# A nanobody against a YCII-related domain, mutation by mutation

We began with a nanobody lying along a helix of its target, a YCII-related domain-containing protein from Microbacteriaceae, with its CDR3 loop reaching over to the neighbouring strands. Every structure and binding outcome here was computed, and none was measured.

The target: MKVMLMMWSDGSYAGGGSAEDYAAWADYGASLRDDGIFVASGQFAEAGGGVSITTDPSTPDGPAGTTPARAGLVGYYLLDCSSHDEAVRAARRAPLYGSVEVRELAKY

The starting nanobody: EVKLVESGGGLVQPGGSLRLSCAASGSTSPILAMGWYRQTPGKQRDLVADITDDGDTNYGDSVKGRFTISRDNTKNTVYLQMNSLKPEDTAVYYCYGAISFPQTYWGQGTQVTVSS

Modelled complex:
């Protein structure tokens, strides 16, 4: 089953950029690969932030509502897990100060 | 796409030395950290050492004092000098590179064998 992990930072971590910090995340990425569940990952750009666009299919050429996206989403992982429990265990291992939102992709 | 190519593995006697090299190509972003992991059959990969683009280093406890990591940022190349090798250092050594915390890339691995 395909699962999206959305990585929400709580902003409490003031460190970063040390070799030990990179090793903690490399350990995590290595564990996902060694378990055979890793598909993809990425980091969102923090400087630009995100935007939320309100759409209306009845007026597609009209002015779109634009607001800042919810802050704190810093990255993602796409996994291929054998069960929901495997996905939750993988999420719990993440070295993130914050929370990991676990979403199963629809299977059709 | 970032590609990592290891070299320098091989067979060595206990107490001997080897130097591993890993060159990264295809990156359009700075590679913020590079390093080495090792894996024995049936186990997870374990950190050997890594180094940031500004020179901060981190070593696994079992290799401190025996292994030295360095990098050449102009060549996107990381080196691992391995001295005083022991049979327990026998493993496949994987190079890794990170352009961000979740975006890491891994080489195919190079075998290091320390004969007892």
């Amino acid at each position: 089953m395909k699962v999206m992990l959305m990585m929400w930072s709580d902003g409490s971590y003031a460190g970063g950029g040390s070799a030990e910090d990179y090793a903690a995340w490399a350990d995590y990425g290595a564990s996902l690969r060694d378990d055979g569940i890793f598909v993809a990952s990425g980091q969102f750009a923090e400087a630009g932030g995100g935007v939320s666009i309100t759409t209306d299919p009845s007026t597609p050429d009209g002015p779109a509502g634009t607001t800042p996206a919810r802050a704190g989403l810093v990255g993602y992982y796409l996994l291929d897990c054998s069960s929901h429990d495997e996905a939750v265990r993988a999420a719990r291992r993440a070295p993130l100060y914050g929370s990991v939102e676990v979403r199963e992709l629809a299977k059709y | 796409e970032v590609k990592l190519v290891e070299s320098g593995g091989g067979l060595v006697q206990p107490g001997g030395s080897l130097r591993l090299s890993c060159a990264a190509s295809g990156s359009t972003s700075p590679i913020l950290a590079m390093g080495w992991y090792r894996q024995t059959p049936g186990k997870q990969r374990d950190l050997v050492a890594d180094i940031t683009d500004d020179g901060d280093t981190n070593y696994g406890d079992s290799v401190k004092g025996r292994f030295t990591i360095s990098r050449d940022n102009t060549k996107n190349t990381v080196y691992l000098q391995m001295n005083s090798l022991k049979p327990e250092d026998t493993a496949v050594y994987y190079c890794y590179g990170a352009i961000s915390f979740p975006q890491t890339y891994w080489g195919q691995g190079t075998q290091v064998t320390v004969s007892s």

Numbering runs sequentially along each chain, without an antibody scheme. The binder's CDR2 covered target A19 and E20 at one end of the helix, CDR1 met target Y22, and the framework followed the helix to target D34. CDR3 bridged target W25 and the strand residues S41 to Q43 and Y77. Each candidate was made from the running best, and mutations always refer to the binder.

## N58->G

Against the target, the N58->G form was predicted to perform worse than the running best. The asparagine had rested on target A19 and E20. This candidate gave no reliable pose, so we could not tell what became of those contacts.

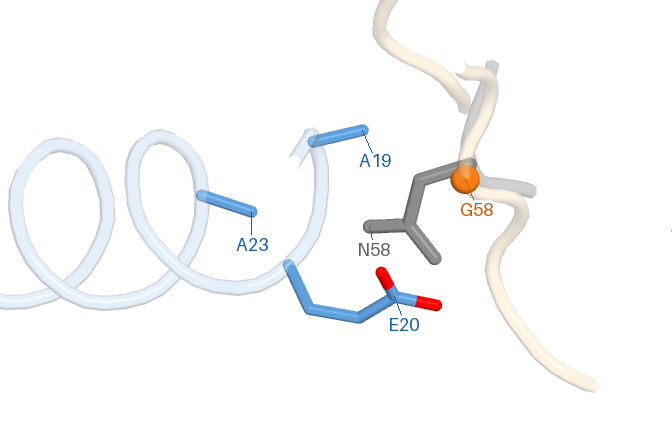
N58->G near target A19, E20 and A23, with the old side chain gray, the new one orange and target residues blue. Each close-up shows one of several predicted models, with close polar atoms joined by dashes; a bond that most other predictions lack is treated as absent in the text.

## L32->R

L32->R, placed in the running best, shifted predicted binding favorably. Both side chains in this CDR1 position lay against target Y22. Arginine can offer an aromatic ring a long aliphatic stem and a positive charge, which may explain the gain. Binder F101 also reached target G17, while binder Q44 let go of target D34 and D35. We carried R32 forward.

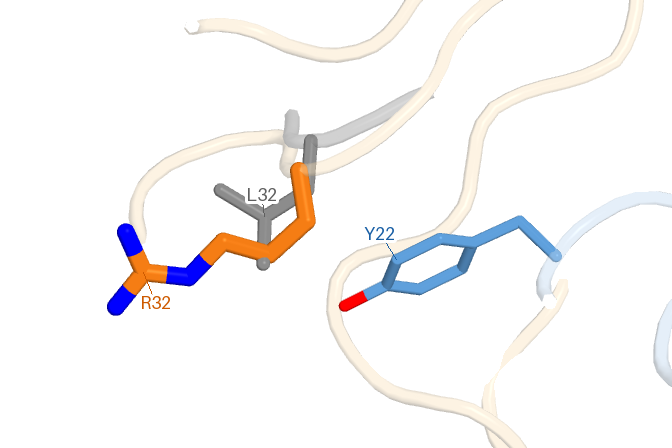
L32->R beside target Y22.

## A33->F + D50->V

With A33->F + D50->V, binding was expected to decrease. The phenylalanine in CDR1 kept target Y22 and added A23, but the valine in CDR2 lost the aspartate's contact with target A19. Binder D56 and N58 also came off that alanine. CDR2 seemed to have loosened, though neither mutation could be blamed alone.

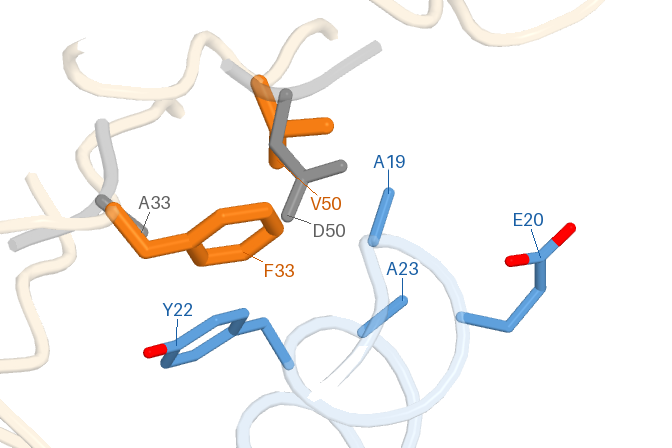
A33->F + D50->V with target A19, E20, Y22 and A23.

## F101->V

The F101->V form fell short of the running best in predicted binding. The CDR3 phenylalanine had spanned target Y13, G17, D21, Y22 and W25. Valine kept only the last two, along with a backbone hydrogen bond to target Q43. It was probably too small to cover this aromatic patch.

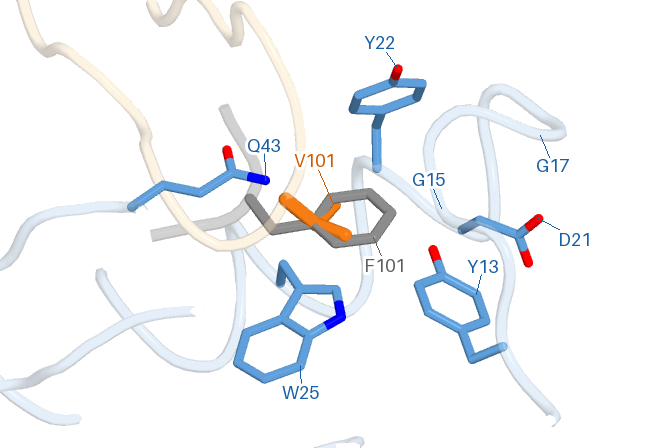
F101->V among target Y13, G17, D21, Y22, W25 and Q43.

## N58->D + Y96->N

N58->D + Y96->N shifted predicted binding sharply downward. Binder N58 had touched target A19 and E20, and binder Y96, at the base of CDR3, had covered target A26. Placing an acid near a glutamate could hurt, as could removing a ring, but without a trustworthy pose both ideas remained conjecture.

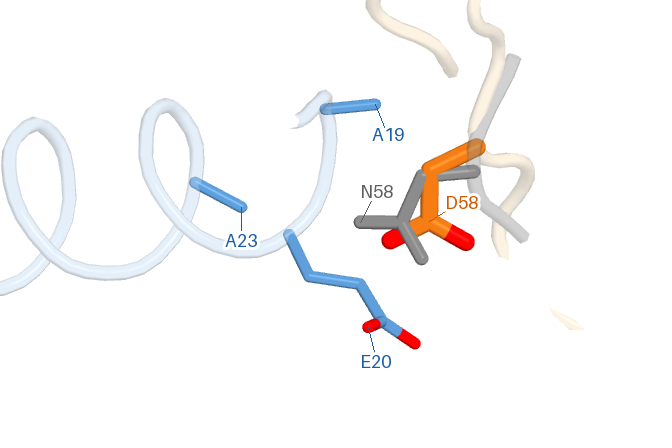
N58->D near target A19, E20 and A23.

## I31->L + Q103->L

With I31->L + Q103->L, binding was expected to increase. Position 31 in CDR1 made no lasting contact in either form. In CDR3, glutamine had touched only target G42, whereas leucine spread across target S41, G42, Q43 and Y77, and neighbouring binder P102 gave up target S41 and G42. Nonpolar packing on the strands was the likelier cause, although the mutations were never separated. Both joined the running best.

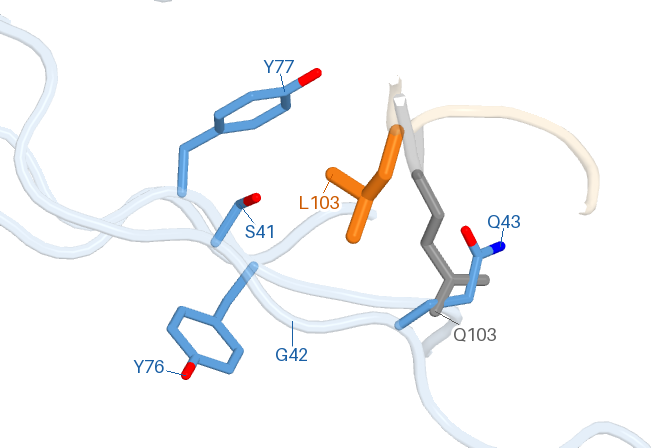
Q103->L by target S41, G42, Q43 and Y77, with the old binder laid onto the new pose.

## R32->G + D56->S

The R32->G + D56->S form was predicted to perform far worse than the running best. Glycine hardly reached target Y22, where arginine had rested. In CDR2, the shorter serine lost the aspartate's hydrogen bond to the backbone of target A19. Two holds on the helix weakened together, and either could have mattered.

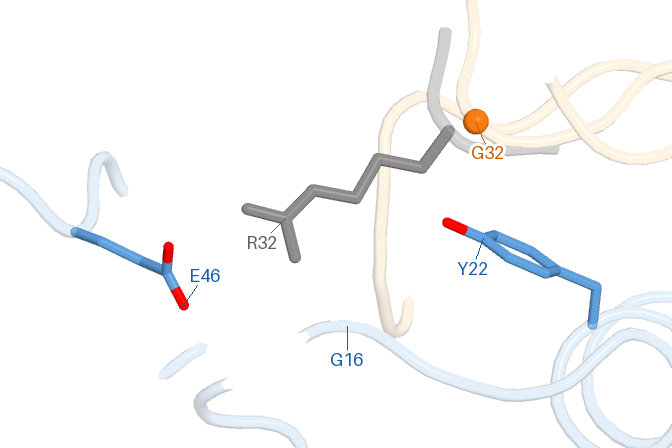
R32->G with target G16, Y22 and E46.

## S100->A

S100->A moved predicted binding in the unfavorable direction. This CDR3 serine had formed a hydrogen bond with target Q43, which alanine only grazed. Nearby, binder F101 lost target G17 and binder L103 lost target Y77, suggesting that the small hydroxyl helped seat the loop.

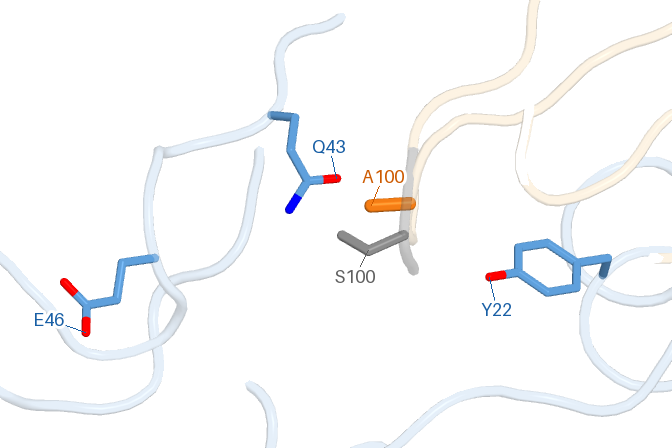
S100->A near target Y22, Q43 and E46.

## A98->I + S100->N

With A98->I + S100->N, both in CDR3, binding was expected to drop steeply. Isoleucine met target Y22 as alanine had. Asparagine bonded to target Q43 through its backbone and added a hydrogen bond to target E46. Farther away, binder Y37, Q39 and Q44 lost contacts with the helix. The extra bulk may have displaced the binder, but the local contacts did not explain so large a loss.

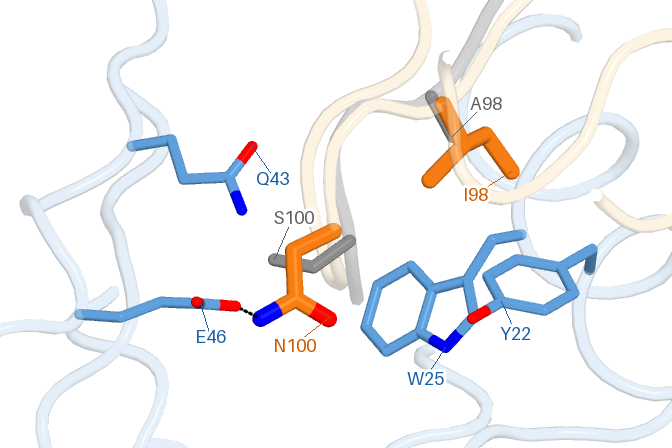
A98->I + S100->N with target Y22, W25, Q43 and E46.

## T57->V

The T57->V form was predicted to perform on a par with the running best. Either residue in this CDR2 position merely brushed target A19, so exchanging a hydroxyl for a methyl presumably had little to act on. We kept the threonine.

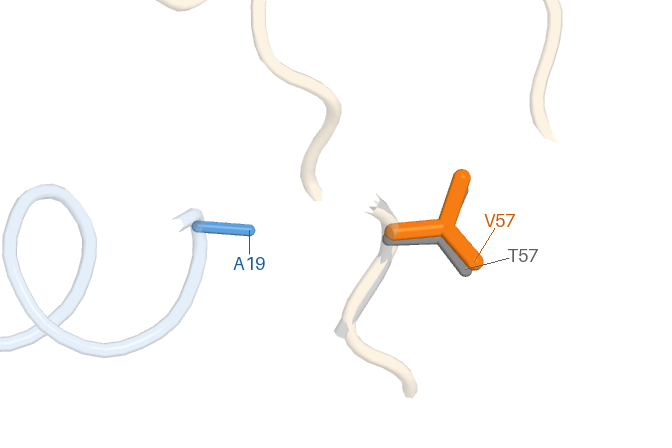
T57->V near target A19.

## P102->V

P102->V shifted predicted binding favorably. The CDR3 proline had been sitting against target M7, W25 and V74, with a backbone hydrogen bond to target Y77. Valine instead bonded through its backbone to target S41 and lay against target G42, Q43 and Y77. Unlike proline, valine has a backbone NH, and its branched side chain favors an extended chain, so it may have fitted the strand better.

The helix contacts rearranged too: binder R32 gained a hydrogen bond to target Y22, and binder R45 gained one to the backbone of target D27, while binder Y37 lost its bonds to that aspartate. This candidate became the running best.

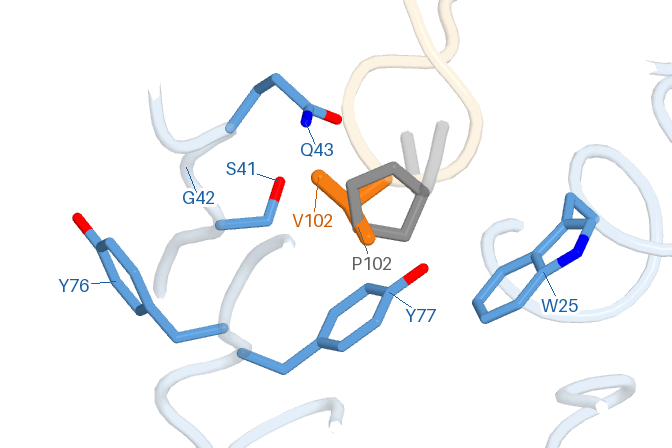
P102->V by target W25, S41, G42, Q43 and Y77, with the old binder laid onto the new pose.

## D56->T + N58->K

With D56->T + N58->K, binding was expected to decrease greatly. Lysine formed a salt bridge with target E20 but left target A19, and threonine lost the hydrogen bond to that alanine's backbone. Binder R45 also lost its salt bridge with target D27. The new charge pair apparently could not make up for these losses.

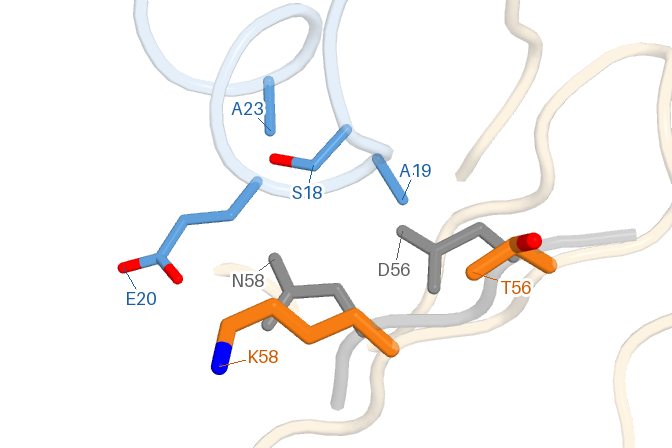
D56->T + N58->K with target S18, A19, E20 and A23.

## V102->S

The V102->S form trailed the running best by a wide margin in predicted binding. Serine kept the backbone bond to target S41 and the contact with target Y77, and it replaced packing on target G42 and Q43 with hydrogen bonds. Binder R32 lost its bond to target Y22. Since serine also has a backbone NH, valine's nonpolar, branched side chain seemed to matter in its own right.

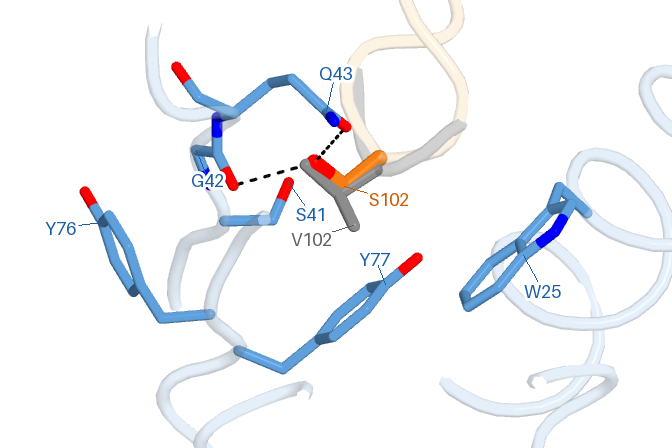
V102->S by target S41, G42, Q43 and Y77.

## D50->W

D50->W shifted predicted binding strongly for the worse. Aspartate had touched target A19 and made a hydrogen bond to the backbone of target A23. Tryptophan touched both alanines but lost the bond, and binder Y37 came off target A23 as well. Together with the earlier valine candidate, this suggested that the position suited a compact polar group.

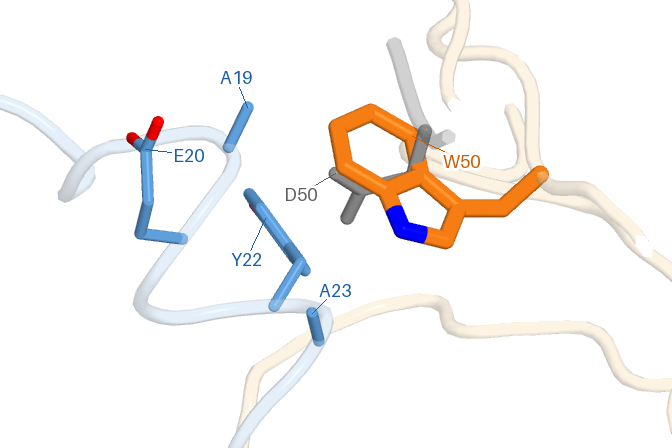
D50->W with target A19, E20, Y22 and A23.

## N58->K + S100->N

With N58->K + S100->N, binding was expected to fall far below the running best. Lysine again paired with target E20, this time keeping target A19. Asparagine touched target Q43 without serine's hydrogen bond, and binder Y96 lost its packing on target A23. Both mutations had appeared in poor pairs before, but neither had been tried alone, so the blame stayed unassigned.

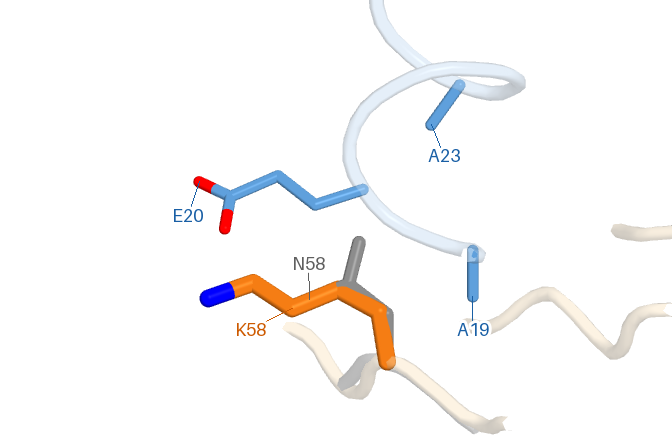
N58->K near target A19, E20 and A23.

## Y96->H

The Y96->H form was predicted to perform worse than the running best. Tyrosine had covered target A23 and A26 and made a hydrogen bond to the backbone of the former. Histidine kept only target A26, probably because it lacked the reach of the longer side chain and its hydroxyl.

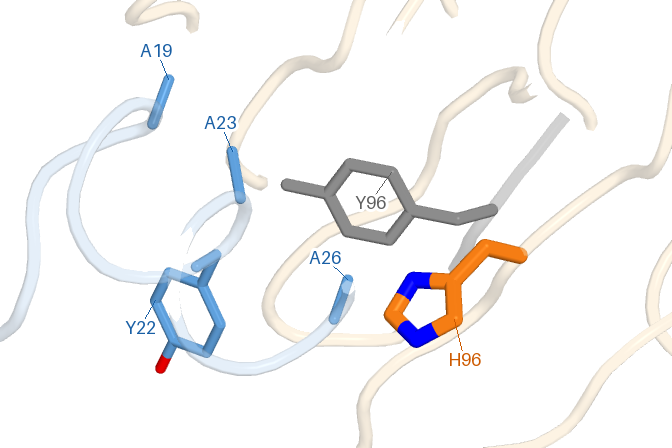
Y96->H with target A19, Y22, A23 and A26.

## N58->G

N58->G, placed in the present running best, left predicted binding about where it was. Glycine gave up target E20 and scarcely met target A19. The same mutation had been unfavorable in the starting design, so perhaps firmer contacts elsewhere had made this one dispensable. We kept the asparagine.

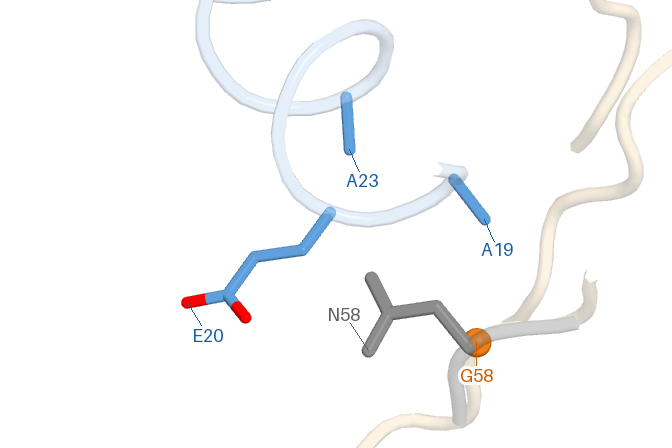
N58->G beside target A19, E20 and A23.

## F101->Y

With F101->Y, binding was expected to stay roughly level. Tyrosine retained target Y13, D21, Y22 and W25, losing only target G17. Set beside the valine result, this suggested that the ring mattered and the hydroxyl added little. Phenylalanine stayed.

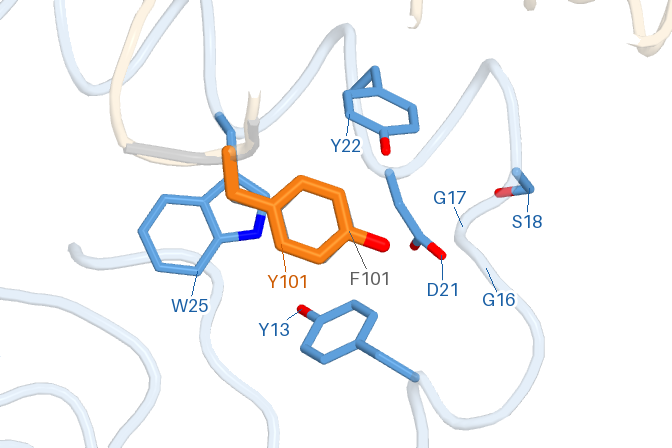
F101->Y among target Y13, G17, D21, Y22 and W25.

## The final design and what the target wants

The best design overall carried I31->L + L32->R + P102->V + Q103->L. It was predicted to bind far better than the start, and its interface was modelled with confidence.

The final nanobody: EVKLVESGGGLVQPGGSLRLSCAASGSTSPLRAMGWYRQTPGKQRDLVADITDDGDTNYGDSVKGRFTISRDNTKNTVYLQMNSLKPEDTAVYYCYGAISFVLTYWGQGTQVTVSS

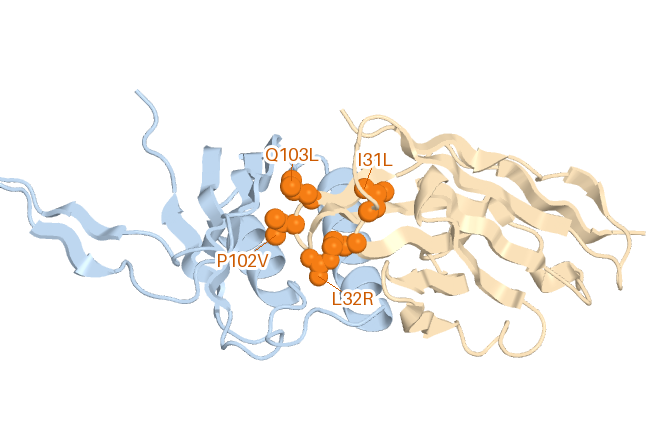
The whole final complex, with the target pale blue, the binder pale orange and the side chains that differ from the start as orange spheres.

The predictions favored a binder that held the helix and the strands together. In CDR3, that meant an aromatic ring at 101 over target Y22 and W25, a branched nonpolar residue at 102 against the strand, and a small hydroxyl at 100 for target Q43. Leucine at 103 was also favored, though tested only in a pair.

Along the helix, they favored arginine at binder position 32 against target Y22, and aspartate at 50 and tyrosine at 96 reaching the backbone of target A23. Binder D56, bonded to target A19, looked worth keeping, again on paired evidence. Framework Y37, R45 and W106 covered the rest of the helix but were never varied. Binder position 57 tolerated valine, and 58 tolerated glycine only in the improved design.

The predictions argued against shrinking the rings at 96 and 101, putting serine at 102, or placing a bulky nonpolar group at 50. Candidates that enlarged 100 or put a charge at 58 also fared poorly, always with a second mutation present. An added salt bridge or hydrogen bond was no guarantee of better predicted binding, particularly when existing contacts were lost along the way.